The starting design is a 113-residue nanobody set against the leucine-responsive regulatory protein from Pseudomonas.

Target sequence: MRGYHASINTEMLGYAITAFVQVALDQKDTDHMKAFEESITAFEQVIGCHCISGVYDYQLTILATDLAEFSEFARKNINGFPGVKDVCTSFVVKEVKAPVNLMVSR

Starting nanobody: QVQLQESGGGLVQAGGSLRLSCAASGNTRVLRDVGWYRQAPGKEREFVAAILLDTITEYADSVKGRFTISRDNAKNTVYLQMNSLKPEDTAVYYCASFIYDYWGQGTQVTVSS

This is the structural model for those sequences.
């Protein structure tokens, strides 16, 4: 038997909202990017943060109990973070395939 | 270039009703995920209601049962129906898109006692 891990249903943890937030910074030097990364990863609501290629610099995965909590969090801590140039938000409306455990994968 | 425009504000007596409208110029995709917020003098802006797509709605506890958010896709407009208004509902009301964080200029609602 492989895959002793179980997917955690975010709704069972009281989170009704999953959002993917893409963020572009004005300045992409090491200091500004490090400051953003340190600030954003300190929040428990941010369960994922990837530095990505393309138009945006980061993709965040954010959980919230409702839209009011998400809106307050994002406006204050993402859109309001110094140096954020642009933000694009998408809400999960249906999980078509849950993440799988990629044991010993690189 | 996309702009959001609120309309429908005004002066109303307590117990009365108003319907606010939020329309977008240009690309109507920004209206798919919209929230209403309000800011009273001396207070921080607070969440009022939101609609995602056509069906997912949420309301602040202070307005639940009195306010209804809806969208008319034929008119590309999001509405906030405000019933049983109270003086505490007096504020500037803003609509905002969640997708790109676009905000309108606001519309004043004043509820007299």
């Amino acid at each position: 038997m492989r895959g002793y891990h179980a997917s955690i249903n975010t709704e069972m943890l009281g989170y009704a909202i999953t959002a993917f937030v893409q963020v572009a910074l004005d300045q992409k030097d090491t200091d500004h990017m490090k400051a953003f990364e340190e600030s954003i990863t300190a929040f428990e609501q941010v369960i994922g943060c990837h530095c990505i290629s393309g138009v945006y610099d980061y993709q965040l995965t954010i959980l919230a109990t409702d839209l009011a909590e998400f809106s307050e969090f994002a406006r204050k801590n993402i859109n309001g973070f110094p140096g954020v140039k642009d933000v694009c938000t998408s809400f999960v409306v249906k999980e078509v395939k849950a993440p799988v455990n990629l044991m010993v994968s690189r | 270039q996309v702009q959001l425009q609120e309309s429908g504000g005004g002066l109303v007596q307590a117990g009365g009703s108003l319907r606010l409208s939020c329309a977008a110029s240009g690309n109507t995709r920004v209206l798919r995920d919209v929230g209403w917020y309000r800011q009273a003098p001396g207070k921080e802006r607070e969440f009022v209601a939101a609609i995602l797509l056509d069906t997912i709605t949420e309301y602040a506890d202070s307005v639940k049962g009195r306010f209804t958010i809806s969208r008319d896709n034929a008119k590309n407009t999001v509405y906030l129906q405000m019933n049983s208004l109270k003086p505490e509902d007096t504020a500037v009301y803003y609509c905002a898109s969640f997708i790109y964080d676009y905000w309108g200029q606001g519309t004043q609602v004043t509820v007299s006692s």

Every structure and binding outcome here is a computational estimate, and none has been measured. Positions run sequentially along each chain, without antibody-specific numbering.

The nanobody lies across a helix and a strand of the target. Its framework meets the helical side: Y37 hydrogen-bonds to target S71, F47 rests on A68, and W103 lies against R75. From CDR1, D33 touches target F91. In CDR2, L52 contacts target L67 and F91, L53 covers V93, and E58 hydrogen-bonds to the backbone of L67 and A68, despite the like charge of D66 nearby.

In CDR3, F98 sits against target F70, S71 and F91, and I99 makes a backbone-to-backbone hydrogen bond with T89. Binder Y100 leans on target C88, while D101 hydrogen-bonds to N79.

## Round 1: Position 100

After Y to V at position 100, predicted binding is worse than that of the running best, our starting design. The variant has no reliable pose, so its contacts are unknown. Valine may be too short to replace the tyrosine against target C88.

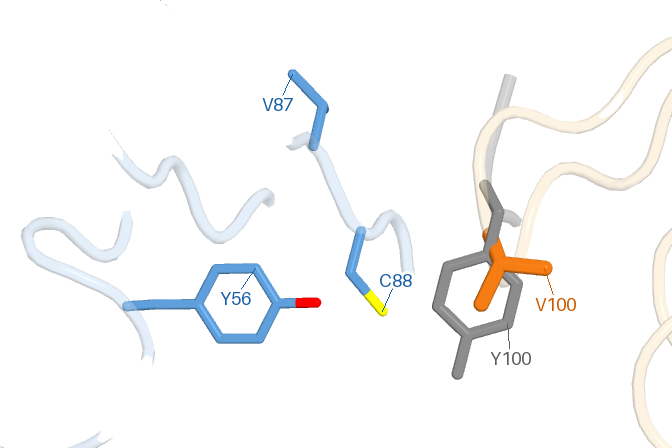
Y to V at position 100 near target Y56, V87 and C88, with the old side chain gray, the new one orange and target residues blue. Dashes in these pictures mark polar contacts in a single prediction; the text follows the consensus of the predictions, so the two can differ.

## Round 2: Positions 100 and 101

With Y to S at position 100 and D to T at position 101, predicted affinity is diminished. These mutations alter the side chains that meet target C88 and N79, and no clear pose emerges. Shortening position 100 again is a plausible cause, though the two effects can't be separated.

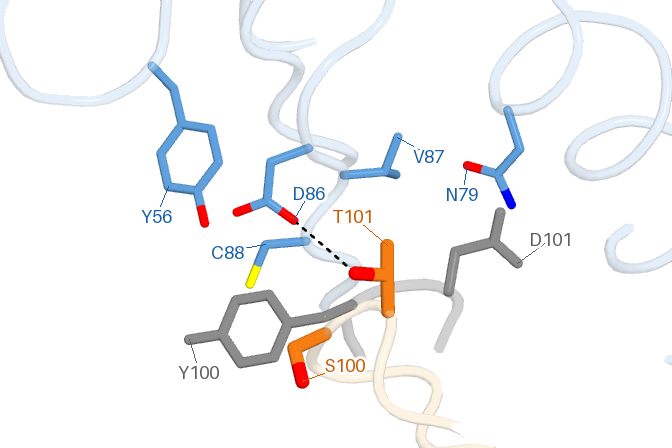
Y to S at position 100 and D to T at position 101, with target Y56, N79, D86 and C88.

## Round 3: Positions 53 and 101

Combining L to I at position 53 with D to Y at position 101 is expected to lower affinity. Isoleucine reshapes the side chain facing target V93, while tyrosine puts a large ring where a small acid bonded to N79. The pose is too uncertain to implicate either.

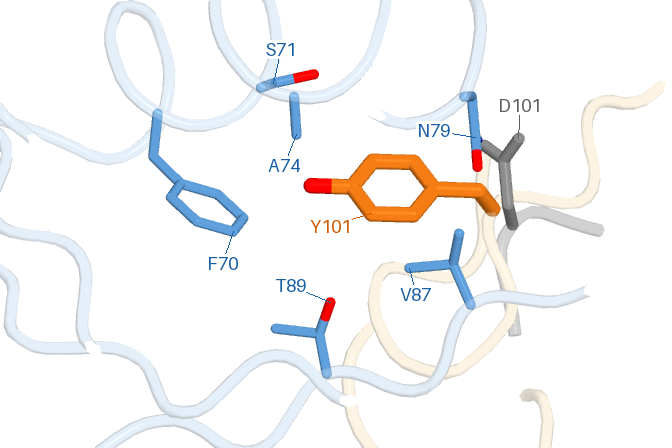
D to Y at position 101, with target S71, A74, N79 and V87.

## Round 4: Positions 52 and 58

The binder takes L to W at position 52 and E to L at position 58. The predicted outcome is a steep decline, with no dependable pose. Tryptophan may crowd target L67 and F91. Leucine removes the like charge beside target D66, but its side chain cannot hydrogen-bond to the backbone of L67 and A68.

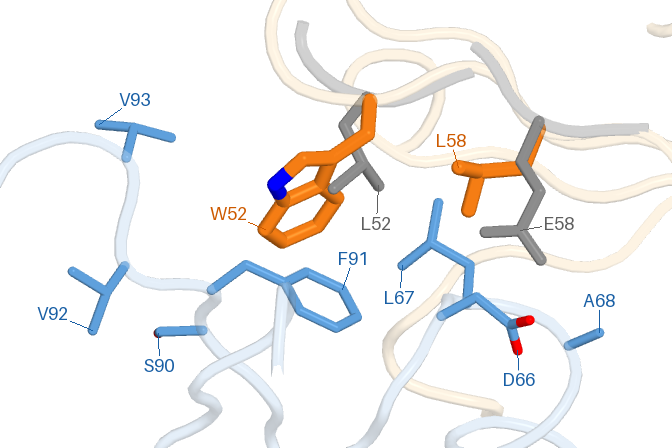
L to W at position 52 and E to L at position 58, laid onto the earlier pose beside target D66, L67, A68 and F91.

## Round 5: Positions 50 and 98

Modeling suggests that, with A to N at position 50 and F to I at position 98, the binder loses much affinity. Alanine only grazed target L67, and asparagine brings a polar group toward that hydrophobic residue. Isoleucine may not span the ring's contacts with target F70, S71 and F91. Without a settled pose, both explanations are guesses.

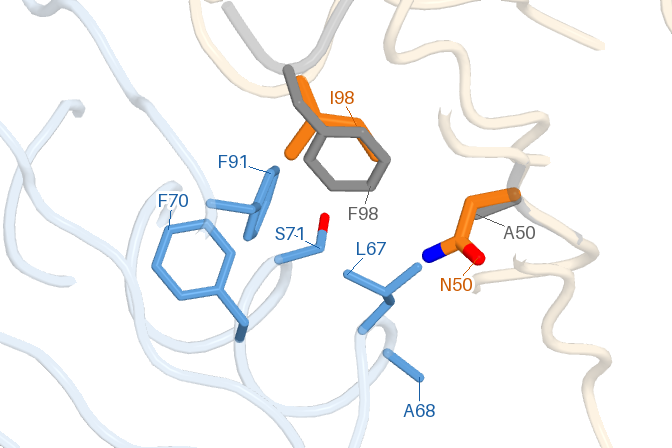
A to N at position 50 and F to I at position 98, laid onto the earlier pose beside target L67, F70, S71 and F91.

## Round 6: Positions 52 and 99

L to F at position 52 plus I to Y at position 99 likely makes a far poorer binder. Rings replace aliphatic side chains, one at target L67 and F91, the other beside the backbone bond to T89. Either could disturb the fit, and the variant cannot be placed reliably.

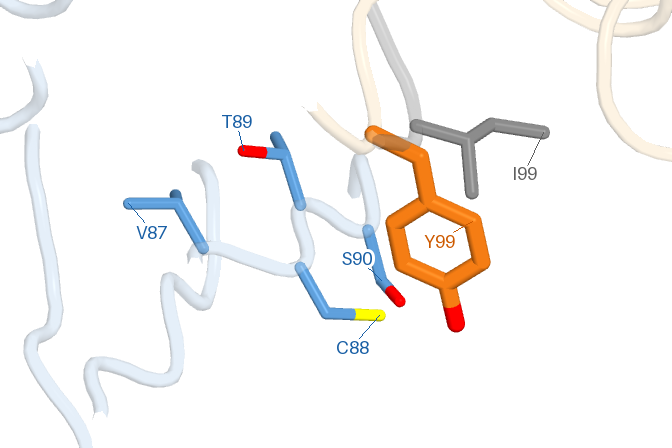
I to Y at position 99, laid onto the earlier pose beside target C88, T89 and S90.

## Round 7: Position 98

Binding after F to Y at position 98 is predicted to be worse than that of the running best. The only addition is a hydroxyl, yet the pose becomes uncertain. The site formed by target F70, S71 and F91 may lack room or a suitable partner for it.

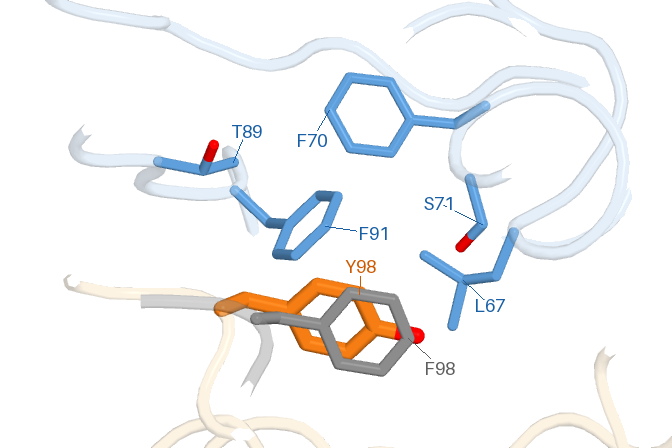
F to Y at position 98, with target F70, S71 and F91.

## Round 8: Position 52

With L to Y at position 52, computed affinity is greatly diminished, and no trustworthy pose remains. All three aromatics tried here have accompanied large predicted losses, and this time the mutation acts alone. The space by target L67 and F91 seems ill suited to a ring.

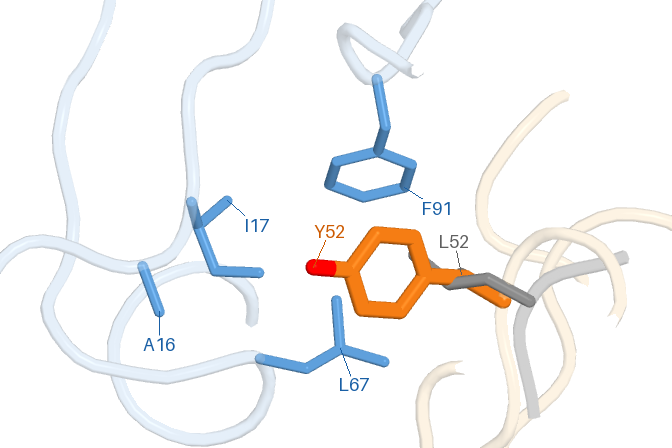
L to Y at position 52, with target I17, L67 and F91.

## Round 9: Position 99

I to T at position 99 is expected to raise affinity. The backbone bond to target T89 stays and no new contact appears, so the contacts don't explain the gain. Threonine keeps the beta branching that suits strand-like backbones while being smaller and more polar. This variant becomes the running best.

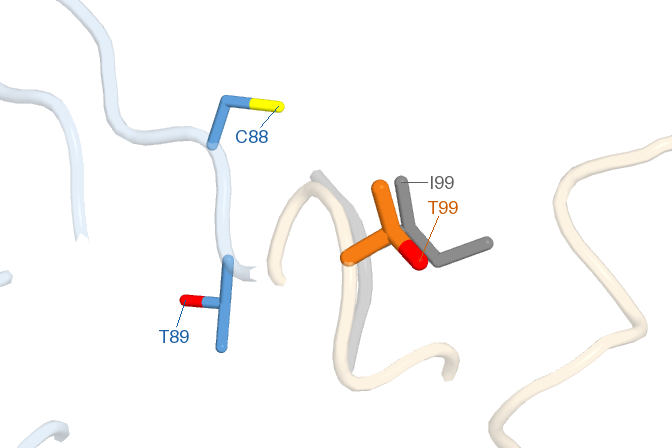
I to T at position 99, with target C88 and T89.

## Round 10: Positions 98 and 100

The binder takes F to M at position 98 and Y to K at position 100. The predicted outcome is an improvement. Flexible methionine keeps target F91 and trades F70 and S71 for L67. Lysine still lies along target C88, and adds a salt bridge with D86 and a hydrogen bond to Y56.

Elsewhere, binder D33 loosens from target F91, and D101 loses its hold on N79. The lysine's new bonds are an appealing explanation, but neither mutation is tested alone. Both carry forward.

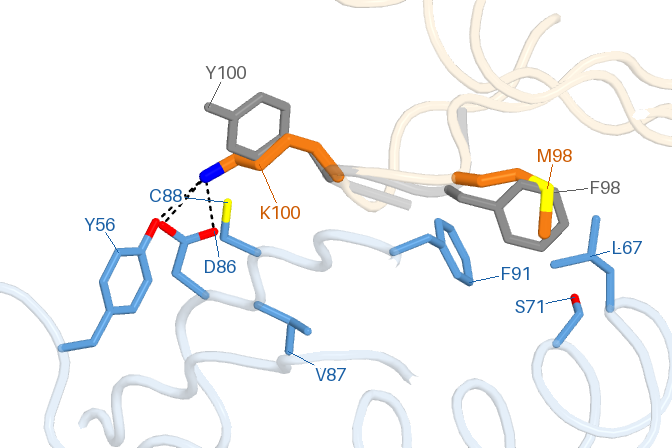
F to M at position 98 and Y to K at position 100, with target Y56, L67, D86, C88 and F91.

## Round 11: Positions 33 and 99

Modeling suggests that D to Y at position 33 with T to N at position 99 costs a great deal of affinity. Tyrosine adds bulk where aspartate just brushed target F91, and asparagine gives up beta branching beside T89. No convincing pose shows which matters more.

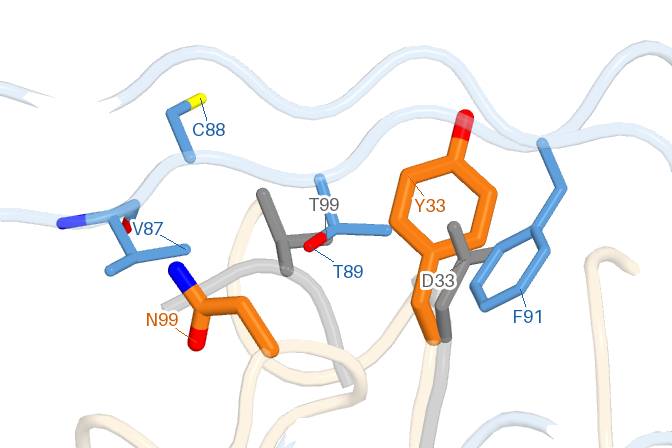
D to Y at position 33 and T to N at position 99, laid onto the earlier pose beside target T89 and F91.

## Round 12: Positions 52 and 53

L to V at position 52 with L to F at position 53 is likely on par with the running best. Valine still meets target L67 and F91, and phenylalanine still covers V93. Binder D33, A50 and D101 gain contact with target F91, L67 and N79 respectively, and binder E44 no longer sits near the like-charged target E72. These shifts bring no net predicted benefit, and the running best stays.

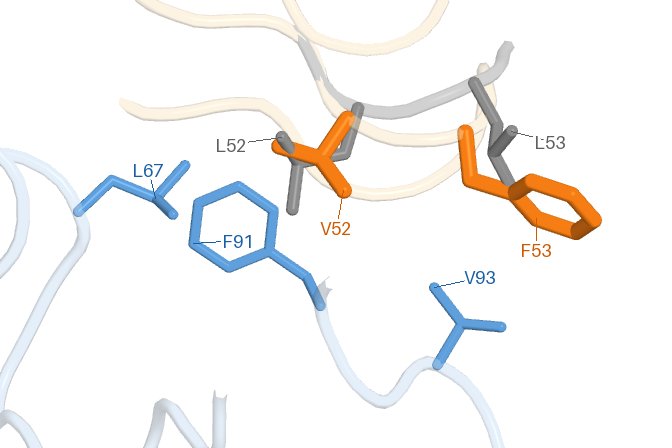
L to V at position 52 and L to F at position 53, with target L67, F91 and V93.

## Round 13: Positions 33 and 52

Binding after D to A at position 33 and L to I at position 52 is predicted to be better than that of the running best. Alanine settles against target F91, which aspartate only skimmed, and isoleucine keeps L67 and F91.

Binder A50, D101 and E44 shift as in round 12, so those changes alone seem insufficient. Removing a charge beside a hydrophobic ring may help, though isoleucine could contribute too. Both mutations join the running best.

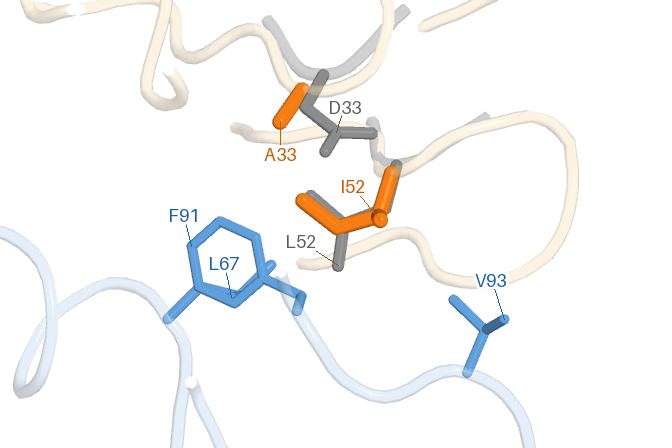
D to A at position 33 and L to I at position 52, with target L67, F91 and V93.

## Round 14: Position 50

With A to Y at position 50, predicted affinity is diminished. Tyrosine keeps target L67, reaches A68 and hydrogen-bonds to S71. However, binder Y37 loses its close fit against S71, and D101 leaves target N79. The ring seems to make its contacts at the expense of existing ones.

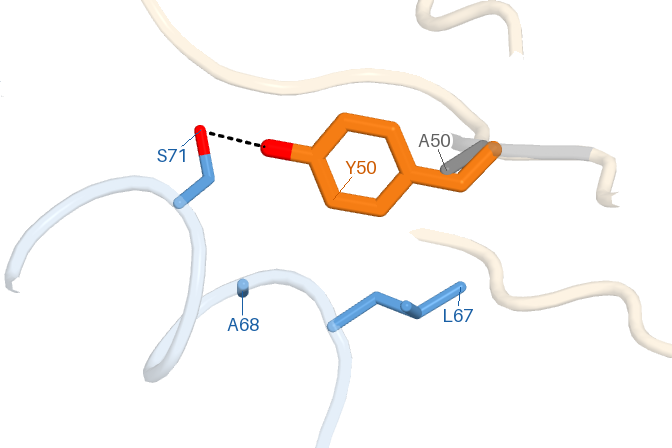
A to Y at position 50, with target L67, A68 and S71.

## Round 15: Positions 97 and 100

S to E at position 97 with K to W at position 100 is expected to lower affinity. Neither side chain at 97 engages the target consistently. Tryptophan keeps target C88 but forfeits the bonds to D86 and Y56, a likely source of the decline. Binder A50 and M98 also lose target L67, although F47 picks it up and D101 regains its bond to N79.

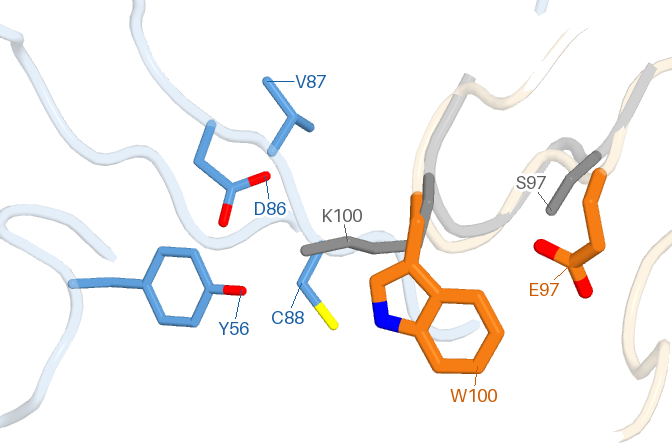
S to E at position 97 and K to W at position 100, with target Y56, D86 and C88.

## Round 16: Positions 50 and 98

The binder takes A to I at position 50 and M to L at position 98. The predicted outcome is a sharp decline. Isoleucine still touches target L67, but leucine retains only F91, without methionine's reach to L67. Binder Y37 again loses its close fit against target S71, hinting that bulk at position 50 disturbs it.

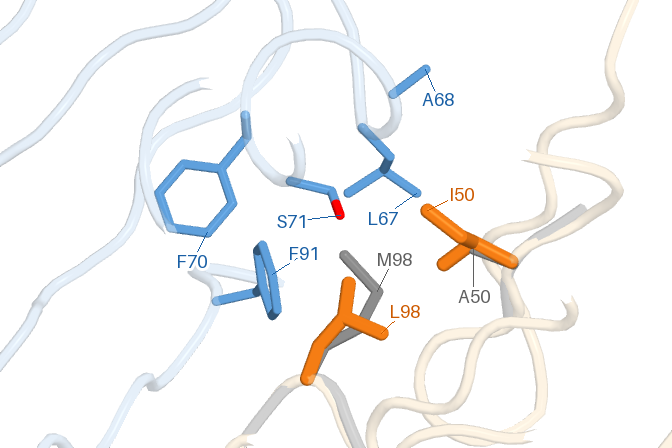
A to I at position 50 and M to L at position 98, with target L67, S71 and F91.

## Round 17: Positions 52 and 101

Modeling suggests that, with I to E at position 52 and D to G at position 101, affinity falls heavily. Glutamate brings a charge to the hydrophobic target pair L67 and F91, and glycine removes the side chain that met N79. The charge is the likelier problem, but there is no firm pose to check.

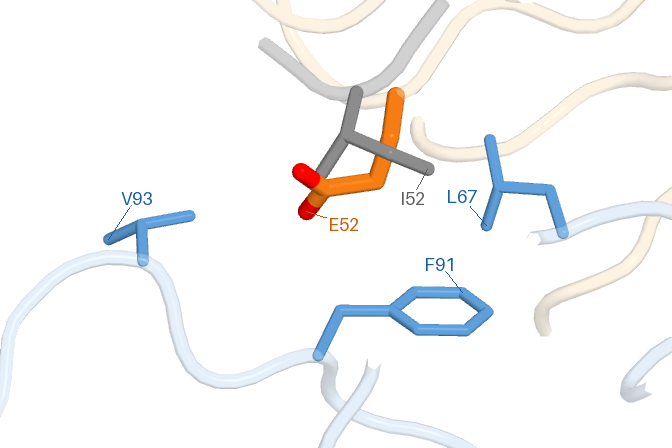
I to E at position 52, with target L67, F91 and V93.

## Round 18: Positions 33 and 56

A to I at position 33 with I to W at position 56 likely gives a much poorer binder. I33 keeps target F91. The binder's residue 56, which grazed target L67, V92 and V93, now grazes G14, I17 and L67. Binder A50, L53 and D101 lose target L67, V93 and N79 respectively, suggesting that the added bulk unsettles the wider interface.

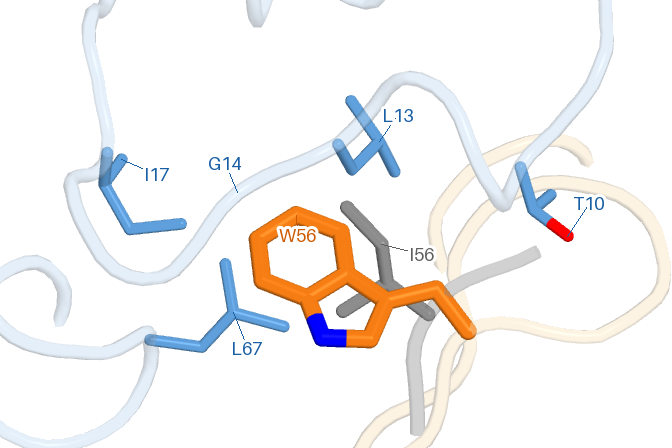
I to W at position 56, with the old binder laid onto the new pose beside target G14, I17 and L67.

## Round 19: Positions 53 and 101

Binding after L to E at position 53 and D to S at position 101 is predicted to be far worse than that of the running best. Glutamate still touches target V93 and serine hydrogen-bonds to N79, but the pose shifts. A charge against hydrophobic V93 may be responsible, though it isn't tested alone.

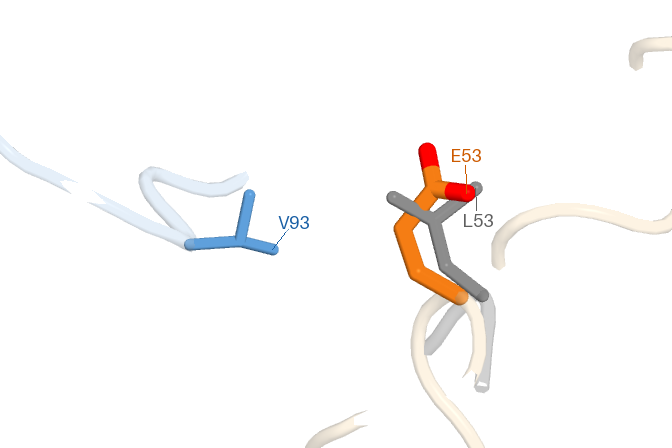
L to E at position 53, with target V93.

## The final design

The best design overall comes from round 13 and carries A33, I52, M98, T99 and K100. It is predicted to bind far better than the start, with moderate confidence in the modeled interface.

Final nanobody: QVQLQESGGGLVQAGGSLRLSCAASGNTRVLRAVGWYRQAPGKEREFVAAIILDTITEYADSVKGRFTISRDNAKNTVYLQMNSLKPEDTAVYYCASMTKDYWGQGTQVTVSS

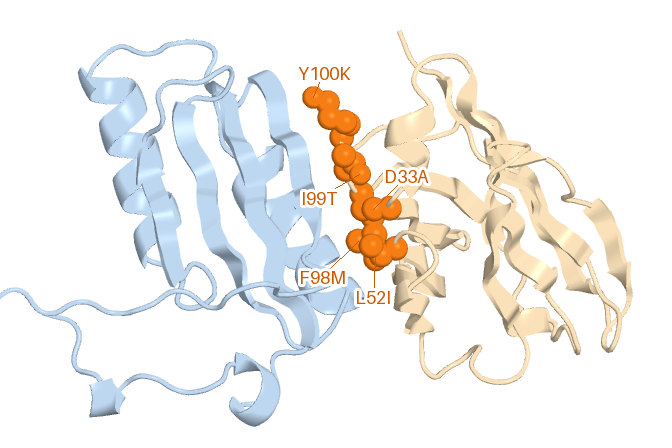
The final complex, with the target pale blue, the binder pale orange and side chains that differ from the start as orange spheres.

## What this target wants

The predictions favor compact, nonpolar side chains around target L67 and F91: alanine at binder positions 33 and 50, an aliphatic residue such as isoleucine at 52, and flexible methionine at 98. Target V93 appears to suit a hydrophobic partner at binder position 53.

Along the target strand, they favor threonine at binder position 99, keeping the backbone bond to T89, and lysine at 100, which reaches D86 and Y56 while lying along C88. Binder Y37, F47 and E58 hold the helical side in the final model, with D101 against target N79, though none is tested alone.

The models argue against rings at binder position 52, extra bulk at 50, tyrosine at 98 and short side chains at 100. On the weaker evidence of paired mutations, they also disfavor acids at 52 or 53 and large residues at 33 or 56.